The target was the acetolactate synthase small subunit from an unclassified Candidatus Omnitrophota: MASERHTISCLVENHFGVLSRVSGLISARGFNIDSLTVSTTEDPTISRMTIVVDADALKLEQVKHQLYRLIDVIDVQELREGAFIDRELLLARVNANGAARAELERVASQFGGKLADAGDRSVVIEASGDTKTLDRLVERLKPHGITKLVRTGRVALEK

The starting antibody Fv, numbered sequentially along its heavy (H:) and light (L:) chains, was: VH: EVQLVESGGGLVQPGGSLRLSCAASGYDFSKGPVNWVRQAPGKGLEWVGWIKTRNERATYAADFKRRFTFSLDTSKSTAYLQMNSLRAEDTAVYYCAKEARAENHPFDTTMVWGQGTLVTVSS VL: DIQMTQSPSSLSASVGDRVTITCSASQDINYLLNWYQQKPGKAPKVLIYFASYLASGVPSRFSGSGSGTDFTLTISSLQPEDFATYYCQQDIVGPLTFGQGTKVEIK

Every structure and binding outcome here was computed rather than measured.

The binder bearing H:p.Lys31Leu/H:p.Phe107Leu was predicted to engage the target less tightly than the starting design, which remained the incumbent. H:Lys31 had lain against the target's Ile71 and formed a salt bridge with its Asp72 (target residues carry no prefix), while H:Phe107 had rested on Ala28. The leucines removed a charge and an aromatic ring. Either loss could have mattered, but no reliable pose emerged to show which.

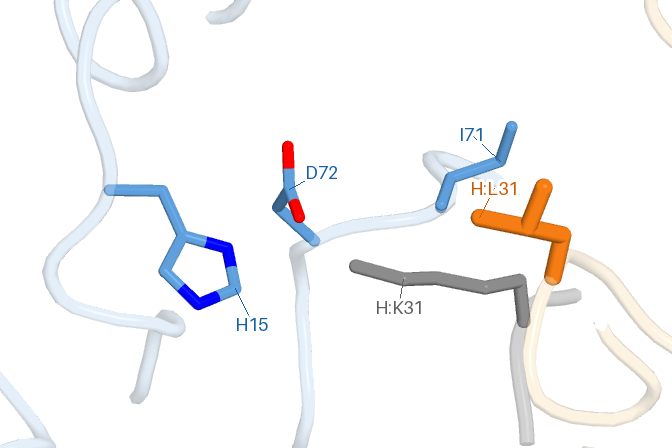
H:p.Lys31Leu overlaid on the earlier pose near His15, Ile71 and Asp72, with the old side chain gray, the new one orange and target residues blue. Throughout, dashed lines are the polar contacts of just the one model drawn; the description keeps to bonds found in a majority of the models.

For the H:p.Ser30Leu/H:p.Asp108Glu mutant, the modelled interface bound better, making it the incumbent. Position 30 had no steady contact before or after. In CDR-H3, H:Glu108 formed a salt bridge with Arg29 that the aspartate had lacked, plausibly because its extra methylene brought the charge within reach. H:Phe107 also gained packing on Arg21, while H:Asn55 lost a hydrogen bond to Tyr68.

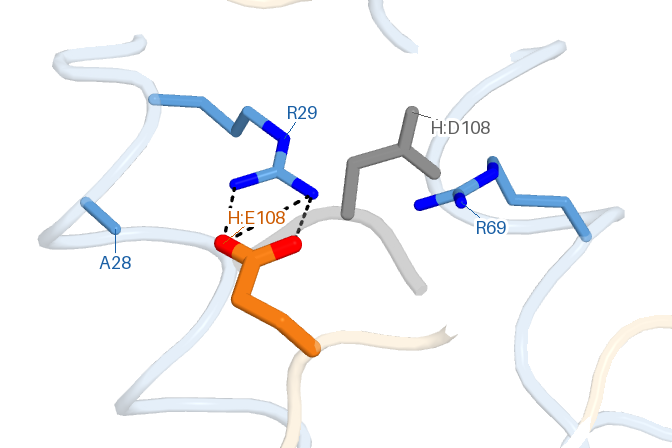
H:p.Asp108Glu near Ala28, Arg29 and Arg69, with the old binder overlaid on the new pose.

With H:p.Asn55Ser/L:p.Asn30Ile, the predicted hold on the target loosened sharply, and the pair was dropped. Both asparagines had hydrogen-bonded to target backbone, H:Asn55 at Ile74 and L:Asn30 at Arg29. Serine is shorter and isoleucine has no polar group, so both bonds may have been lost, though the complex could not be modelled with confidence.

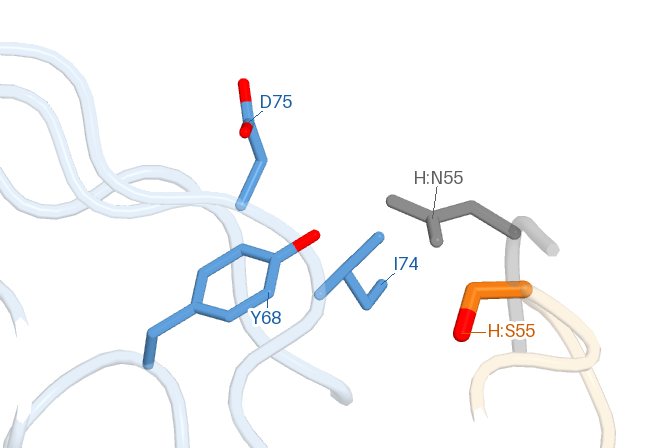
H:p.Asn55Ser beside Tyr68, Ile74 and Asp75.

With H:p.Arg54Tyr/H:p.Ala100Gly in place, computed engagement was far worse than the incumbent's. H:Arg54, in CDR-H2, had paired with Glu13 and lain along Ile74, whereas H:Ala100 had only grazed Ile71. Tyrosine cannot supply the positive charge, and glycine may have made CDR-H3 floppier. Without a dependable pose, both explanations stayed tentative.

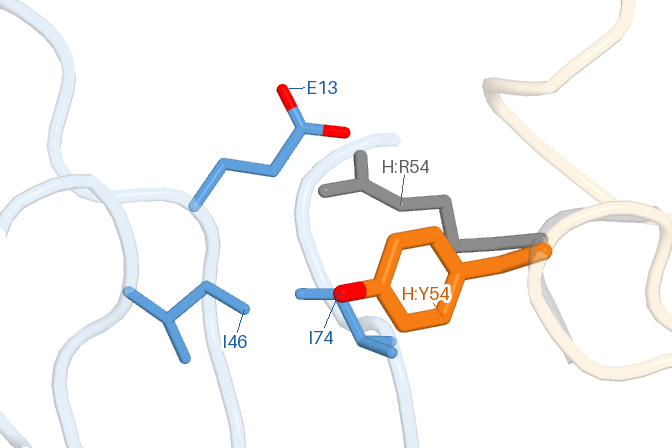
H:p.Arg54Tyr overlaid on the earlier pose near Glu13, Ile46 and Ile74.

Placing H:p.Arg57Glu/L:p.Leu32Arg in the binding loops strongly disfavored predicted binding. H:Arg57 had formed a salt bridge with Asp75, and L:Leu32 had nestled against Arg29 and Gln66. No convincing pose was found, but in the incumbent's arrangement each mutation would have set like charges together: glutamate by Asp75 and arginine by Arg29.

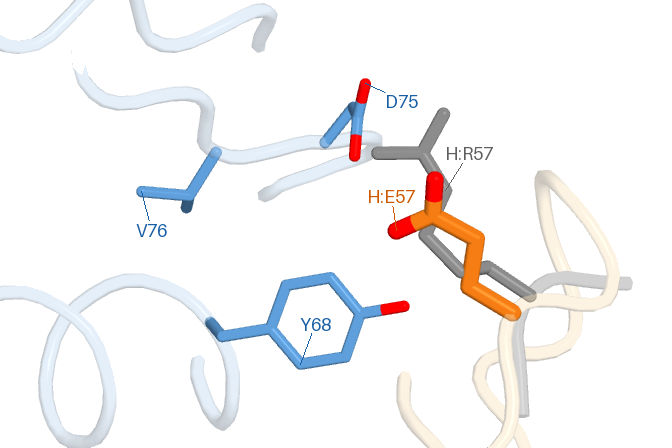
H:p.Arg57Glu overlaid on the earlier pose near Tyr68, Asp75 and Val76.

The computed effect of H:p.Lys31Asn/H:p.Glu99Gln on binding was unfavorable, so the incumbent stayed. The binder settled into a different pose. H:Asn31 brushed Glu13, Ile46 and Ile74 instead of resting on Ile71, and H:Gln99 lay against Ile71, without the glutamate's salt bridge to Arg69. With the whole pose shifted, neither mutation could be singled out.

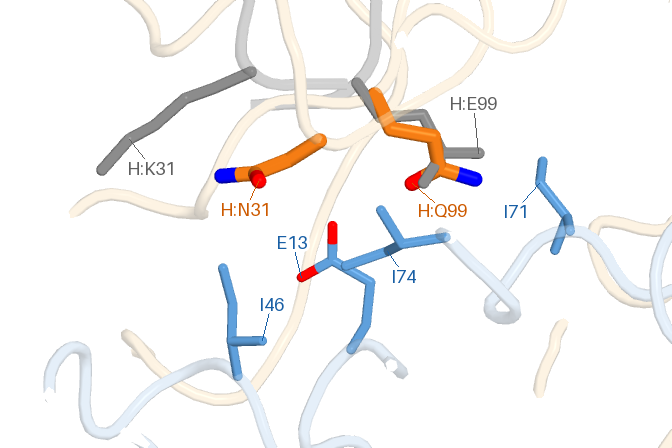
H:p.Lys31Asn/H:p.Glu99Gln near Glu13, Ile46, Ile71 and Ile74, with the old binder overlaid on the new pose.

The binder bearing H:p.Thr53Pro/H:p.Glu99Tyr/H:p.Phe107Trp was predicted to engage the target more tightly than the incumbent, and replaced it. H:Tyr99 traded the salt bridge for packing on Arg69, so an acid was not essential there; aromatic rings often sit well against arginine. H:Trp107 covered the same helical patch as the phenylalanine (Arg21, Gly24, Leu25 and Ala28), perhaps more fully. Position 53 stayed off the target. Elsewhere, H:Asn55 regained its bond to Tyr68, H:Pro33 and H:Thr109 picked up contacts with Arg69, and H:Lys52 lost its bond to the Leu70 backbone.

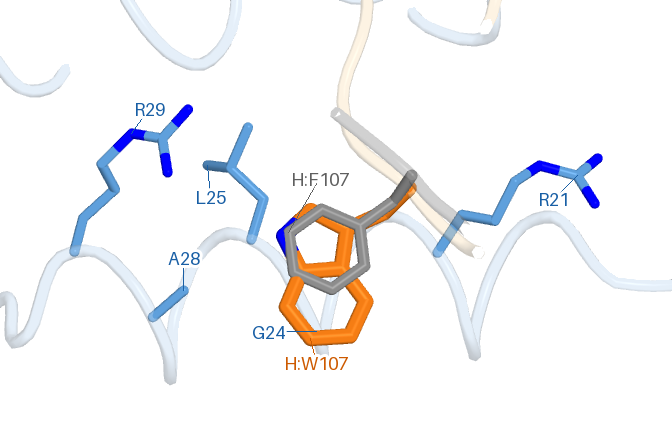
H:p.Phe107Trp with Arg21, Gly24, Leu25, Ala28 and Arg29.

For the L:p.Asp91Ala/L:p.Gly94Arg mutant, the interface was expected to bind far worse, and no trustworthy pose emerged. L:Asp91, in CDR-L3, had formed a salt bridge with Arg69 and hydrogen bonds with His65 and Gln66, while the L:Gly94 backbone had bonded to His65. Alanine removed the carboxylate, and arginine probably added awkward bulk and charge beside an already basic helix.

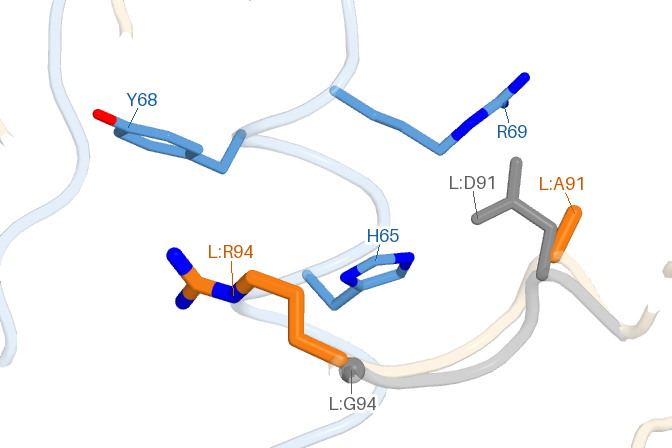
L:p.Asp91Ala/L:p.Gly94Arg overlaid on the earlier pose near His65, Tyr68 and Arg69.

With L:p.Phe50Val/L:p.Gly94Pro, the modelled hold tightened, and this mutant became the incumbent. L:Phe50 had only skimmed Arg29 and Arg69, and the valine made no steady contact. L:Pro94 exchanged glycine's backbone hydrogen bond for packing on His65, and its compact ring may have stiffened the loop. H:Thr109 gained packing on Ile71 and the L:Asp28 backbone bonded to Gln62, while hydrogen bonds to Asp75 and Ala28 disappeared.

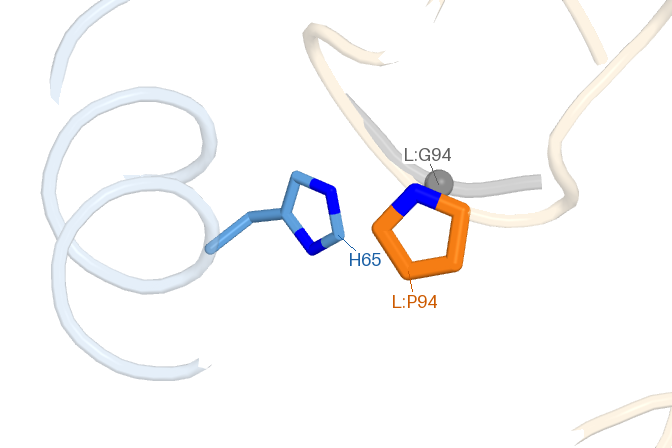
L:p.Gly94Pro beside His65.

With H:p.Gly32Arg/H:p.Arg101Tyr/H:p.Thr109Arg in place, predicted engagement fell far below the incumbent's. All three positions had bordered Ile71. H:Arg101 had also formed a salt bridge with Asp72, despite lying against the like-charged Arg21, and H:Thr109 had hydrogen-bonded to Arg69. Losing that bridge and crowding two arginines into small sites were plausible causes, though the pose was too uncertain to check.

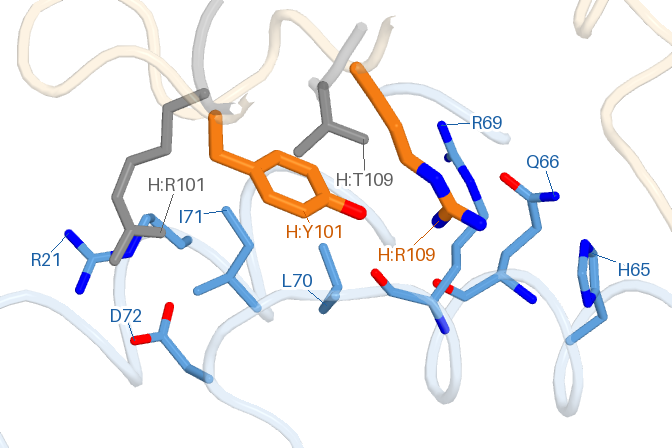
H:p.Arg101Tyr/H:p.Thr109Arg overlaid on the earlier pose near Arg21, Arg69, Ile71 and Asp72.

Introducing L:p.Asn30Leu/L:p.Ile92Tyr into the binding loops disfavored computed binding. L:Leu30 lost asparagine's bond to the Arg29 backbone and merely grazed Gln62. L:Tyr92 still lay against Gln62 but gave up isoleucine's packing and backbone bond with Gln66. New contacts elsewhere, including a salt bridge from H:Glu108 to Arg69, apparently did not compensate. Both hydrophobic replacements for L:Asn30 had now appeared in discarded mutants.

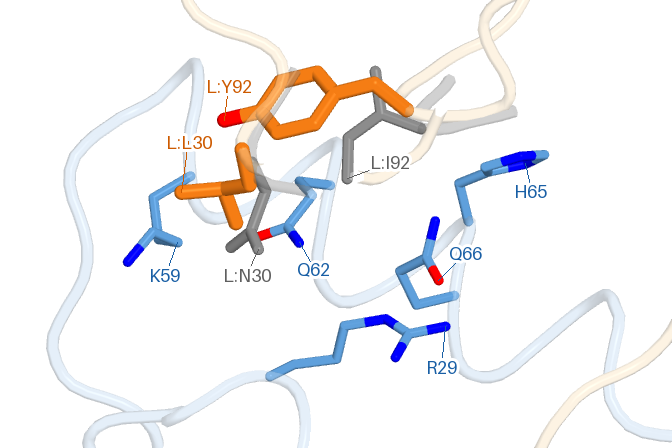
L:p.Asn30Leu/L:p.Ile92Tyr near Arg29, Gln62, His65 and Gln66.

The predicted effect of H:p.Pro33Gly/H:p.Thr109Asn on binding was favorable, and both mutations were carried forward. Glycine shed proline's faint contact with Arg69. H:Asn109 hydrogen-bonded to the Arg69 backbone, where threonine had bonded to that residue and leaned on Ile71. H:Lys52 recovered its bond to the Leu70 backbone, while H:Trp50 lost its packing on His65. These trades did not clearly explain the gain.

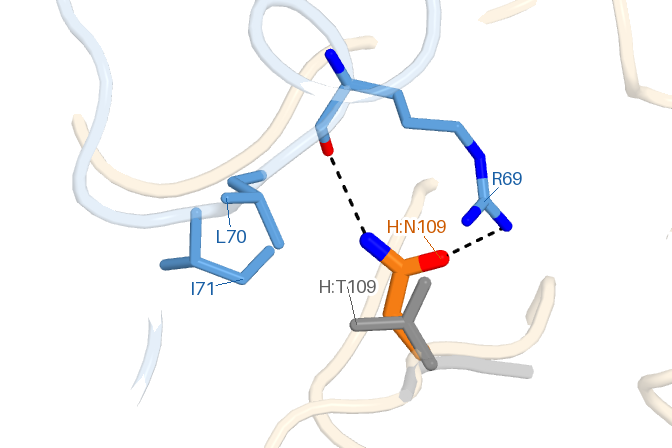
H:p.Thr109Asn beside Arg69, Leu70 and Ile71.

The binder bearing H:p.Glu108Asp/L:p.Val50Glu was expected to engage the target less tightly than the incumbent. L:Glu50, previously a valine with no steady contact, took over the salt bridge to Arg29, while H:Asp108 instead met Arg69, Leu70 and Ile71. H:Trp107 left Arg21, and H:Asn109 lost its bond to Arg69. This rearrangement suggested that it mattered which loop supplied Arg29's partner.

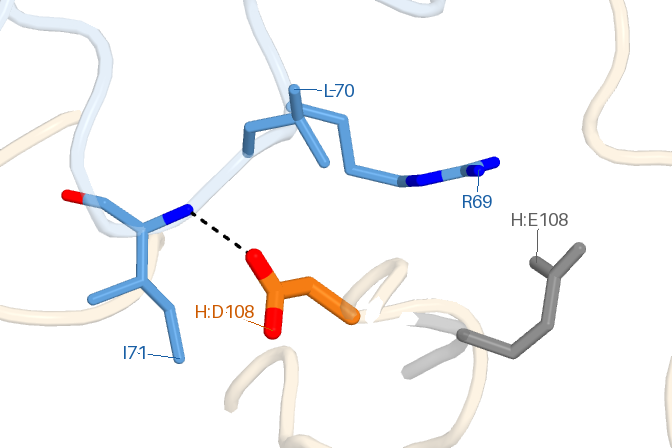
H:p.Glu108Asp near Arg69, Leu70 and Ile71, with the old binder overlaid on the new pose.

For the H:p.Pro106Asp/L:p.Asp28Leu/L:p.Ile92Val mutant, the modelled interface bound worse. H:Asp106 pressed on Arg21, which proline had only brushed, but formed no salt bridge. L:Leu28 lost the backbone bond to Gln62, and the shorter L:Val92 kept its backbone bond to Gln66 but no longer packed there. L:Asn30 also let go of Arg29. Small light-chain losses may have added up.

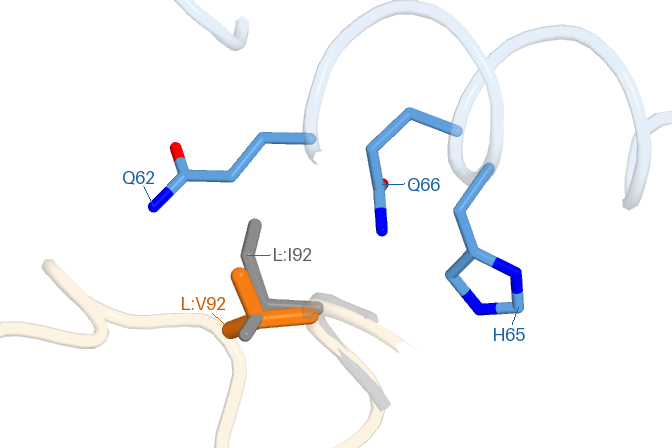
L:p.Ile92Val beside Gln62, His65 and Gln66.

With H:p.Arg54Tyr/H:p.Arg57Phe, the computed hold loosened greatly, and the incumbent stood. The salt bridges to Glu13 and Asp75 both vanished and the pose changed, leaving H:Tyr54 on Ile74 and Asp75, and H:Phe57 on His65, Tyr68 and Arg69. Aromatic packing seemed a poor substitute for charge pairing at this acidic edge.

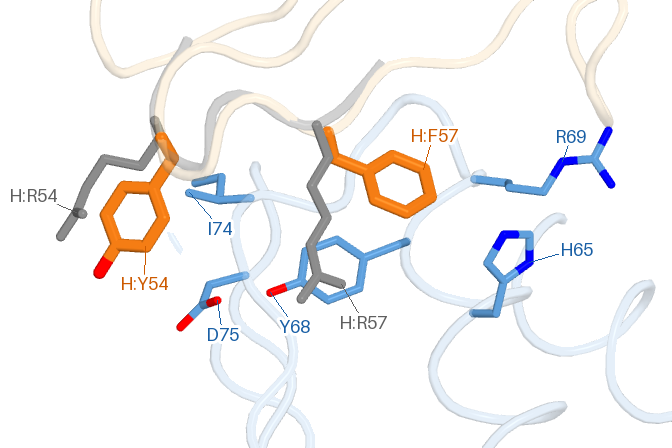
H:p.Arg54Tyr/H:p.Arg57Phe near His65, Tyr68, Arg69, Ile74 and Asp75, with the old binder overlaid on the new pose.

The best design overall therefore combined H:p.Ser30Leu/H:p.Pro33Gly/H:p.Thr53Pro/H:p.Glu99Tyr/H:p.Phe107Trp/H:p.Asp108Glu/H:p.Thr109Asn with L:p.Phe50Val/L:p.Gly94Pro. It had a confidently modelled interface and was predicted to bind far better than the start: VH: EVQLVESGGGLVQPGGSLRLSCAASGYDFLKGGVNWVRQAPGKGLEWVGWIKPRNERATYAADFKRRFTFSLDTSKSTAYLQMNSLRAEDTAVYYCAKYARAENHPWENTMVWGQGTLVTVSS VL: DIQMTQSPSSLSASVGDRVTITCSASQDINYLLNWYQQKPGKAPKVLIYVASYLASGVPSRFSGSGSGTDFTLTISSLQPEDFATYYCQQDIVPPLTFGQGTKVEIK

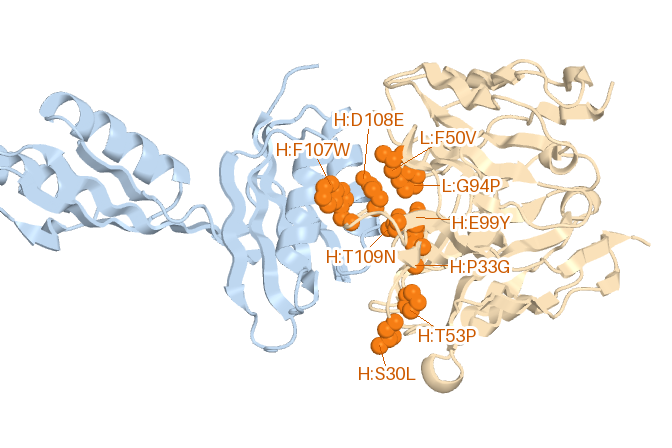
The final complex, with the target pale blue, the binder pale orange and side chains that differ from the start as orange spheres.

Because mutations always came in groups, the preferences at single positions remained inferences. The predictions favored charges matched to each patch of the target: H:Arg54, H:Arg57 and H:Arg101 for Glu13, Asp75 and Asp72, and H:Glu108 and L:Asp91 for Arg29 and Arg69. They favored aromatics at H:Trp107, on the helix around Gly24, and at H:Tyr99, which flanked Arg69 along with H:Trp50. Exposed target backbone was met by the polar H:Lys52, H:Asn55, H:Asn109 and L:Asn30. Nonpolar L:Leu32, L:Ile92, L:Val93 and L:Pro94 suited the helix from Glu61 to Gln66, and H:Lys31 rested on Ile71.

The predictions argued against replacing the CDR-H2 arginines, stripping the polar groups from L:Asn30 or L:Asp91, shortening H:Glu108, resizing L:Ile92, or adding arginines beside the target's Arg29, His65 and Arg69.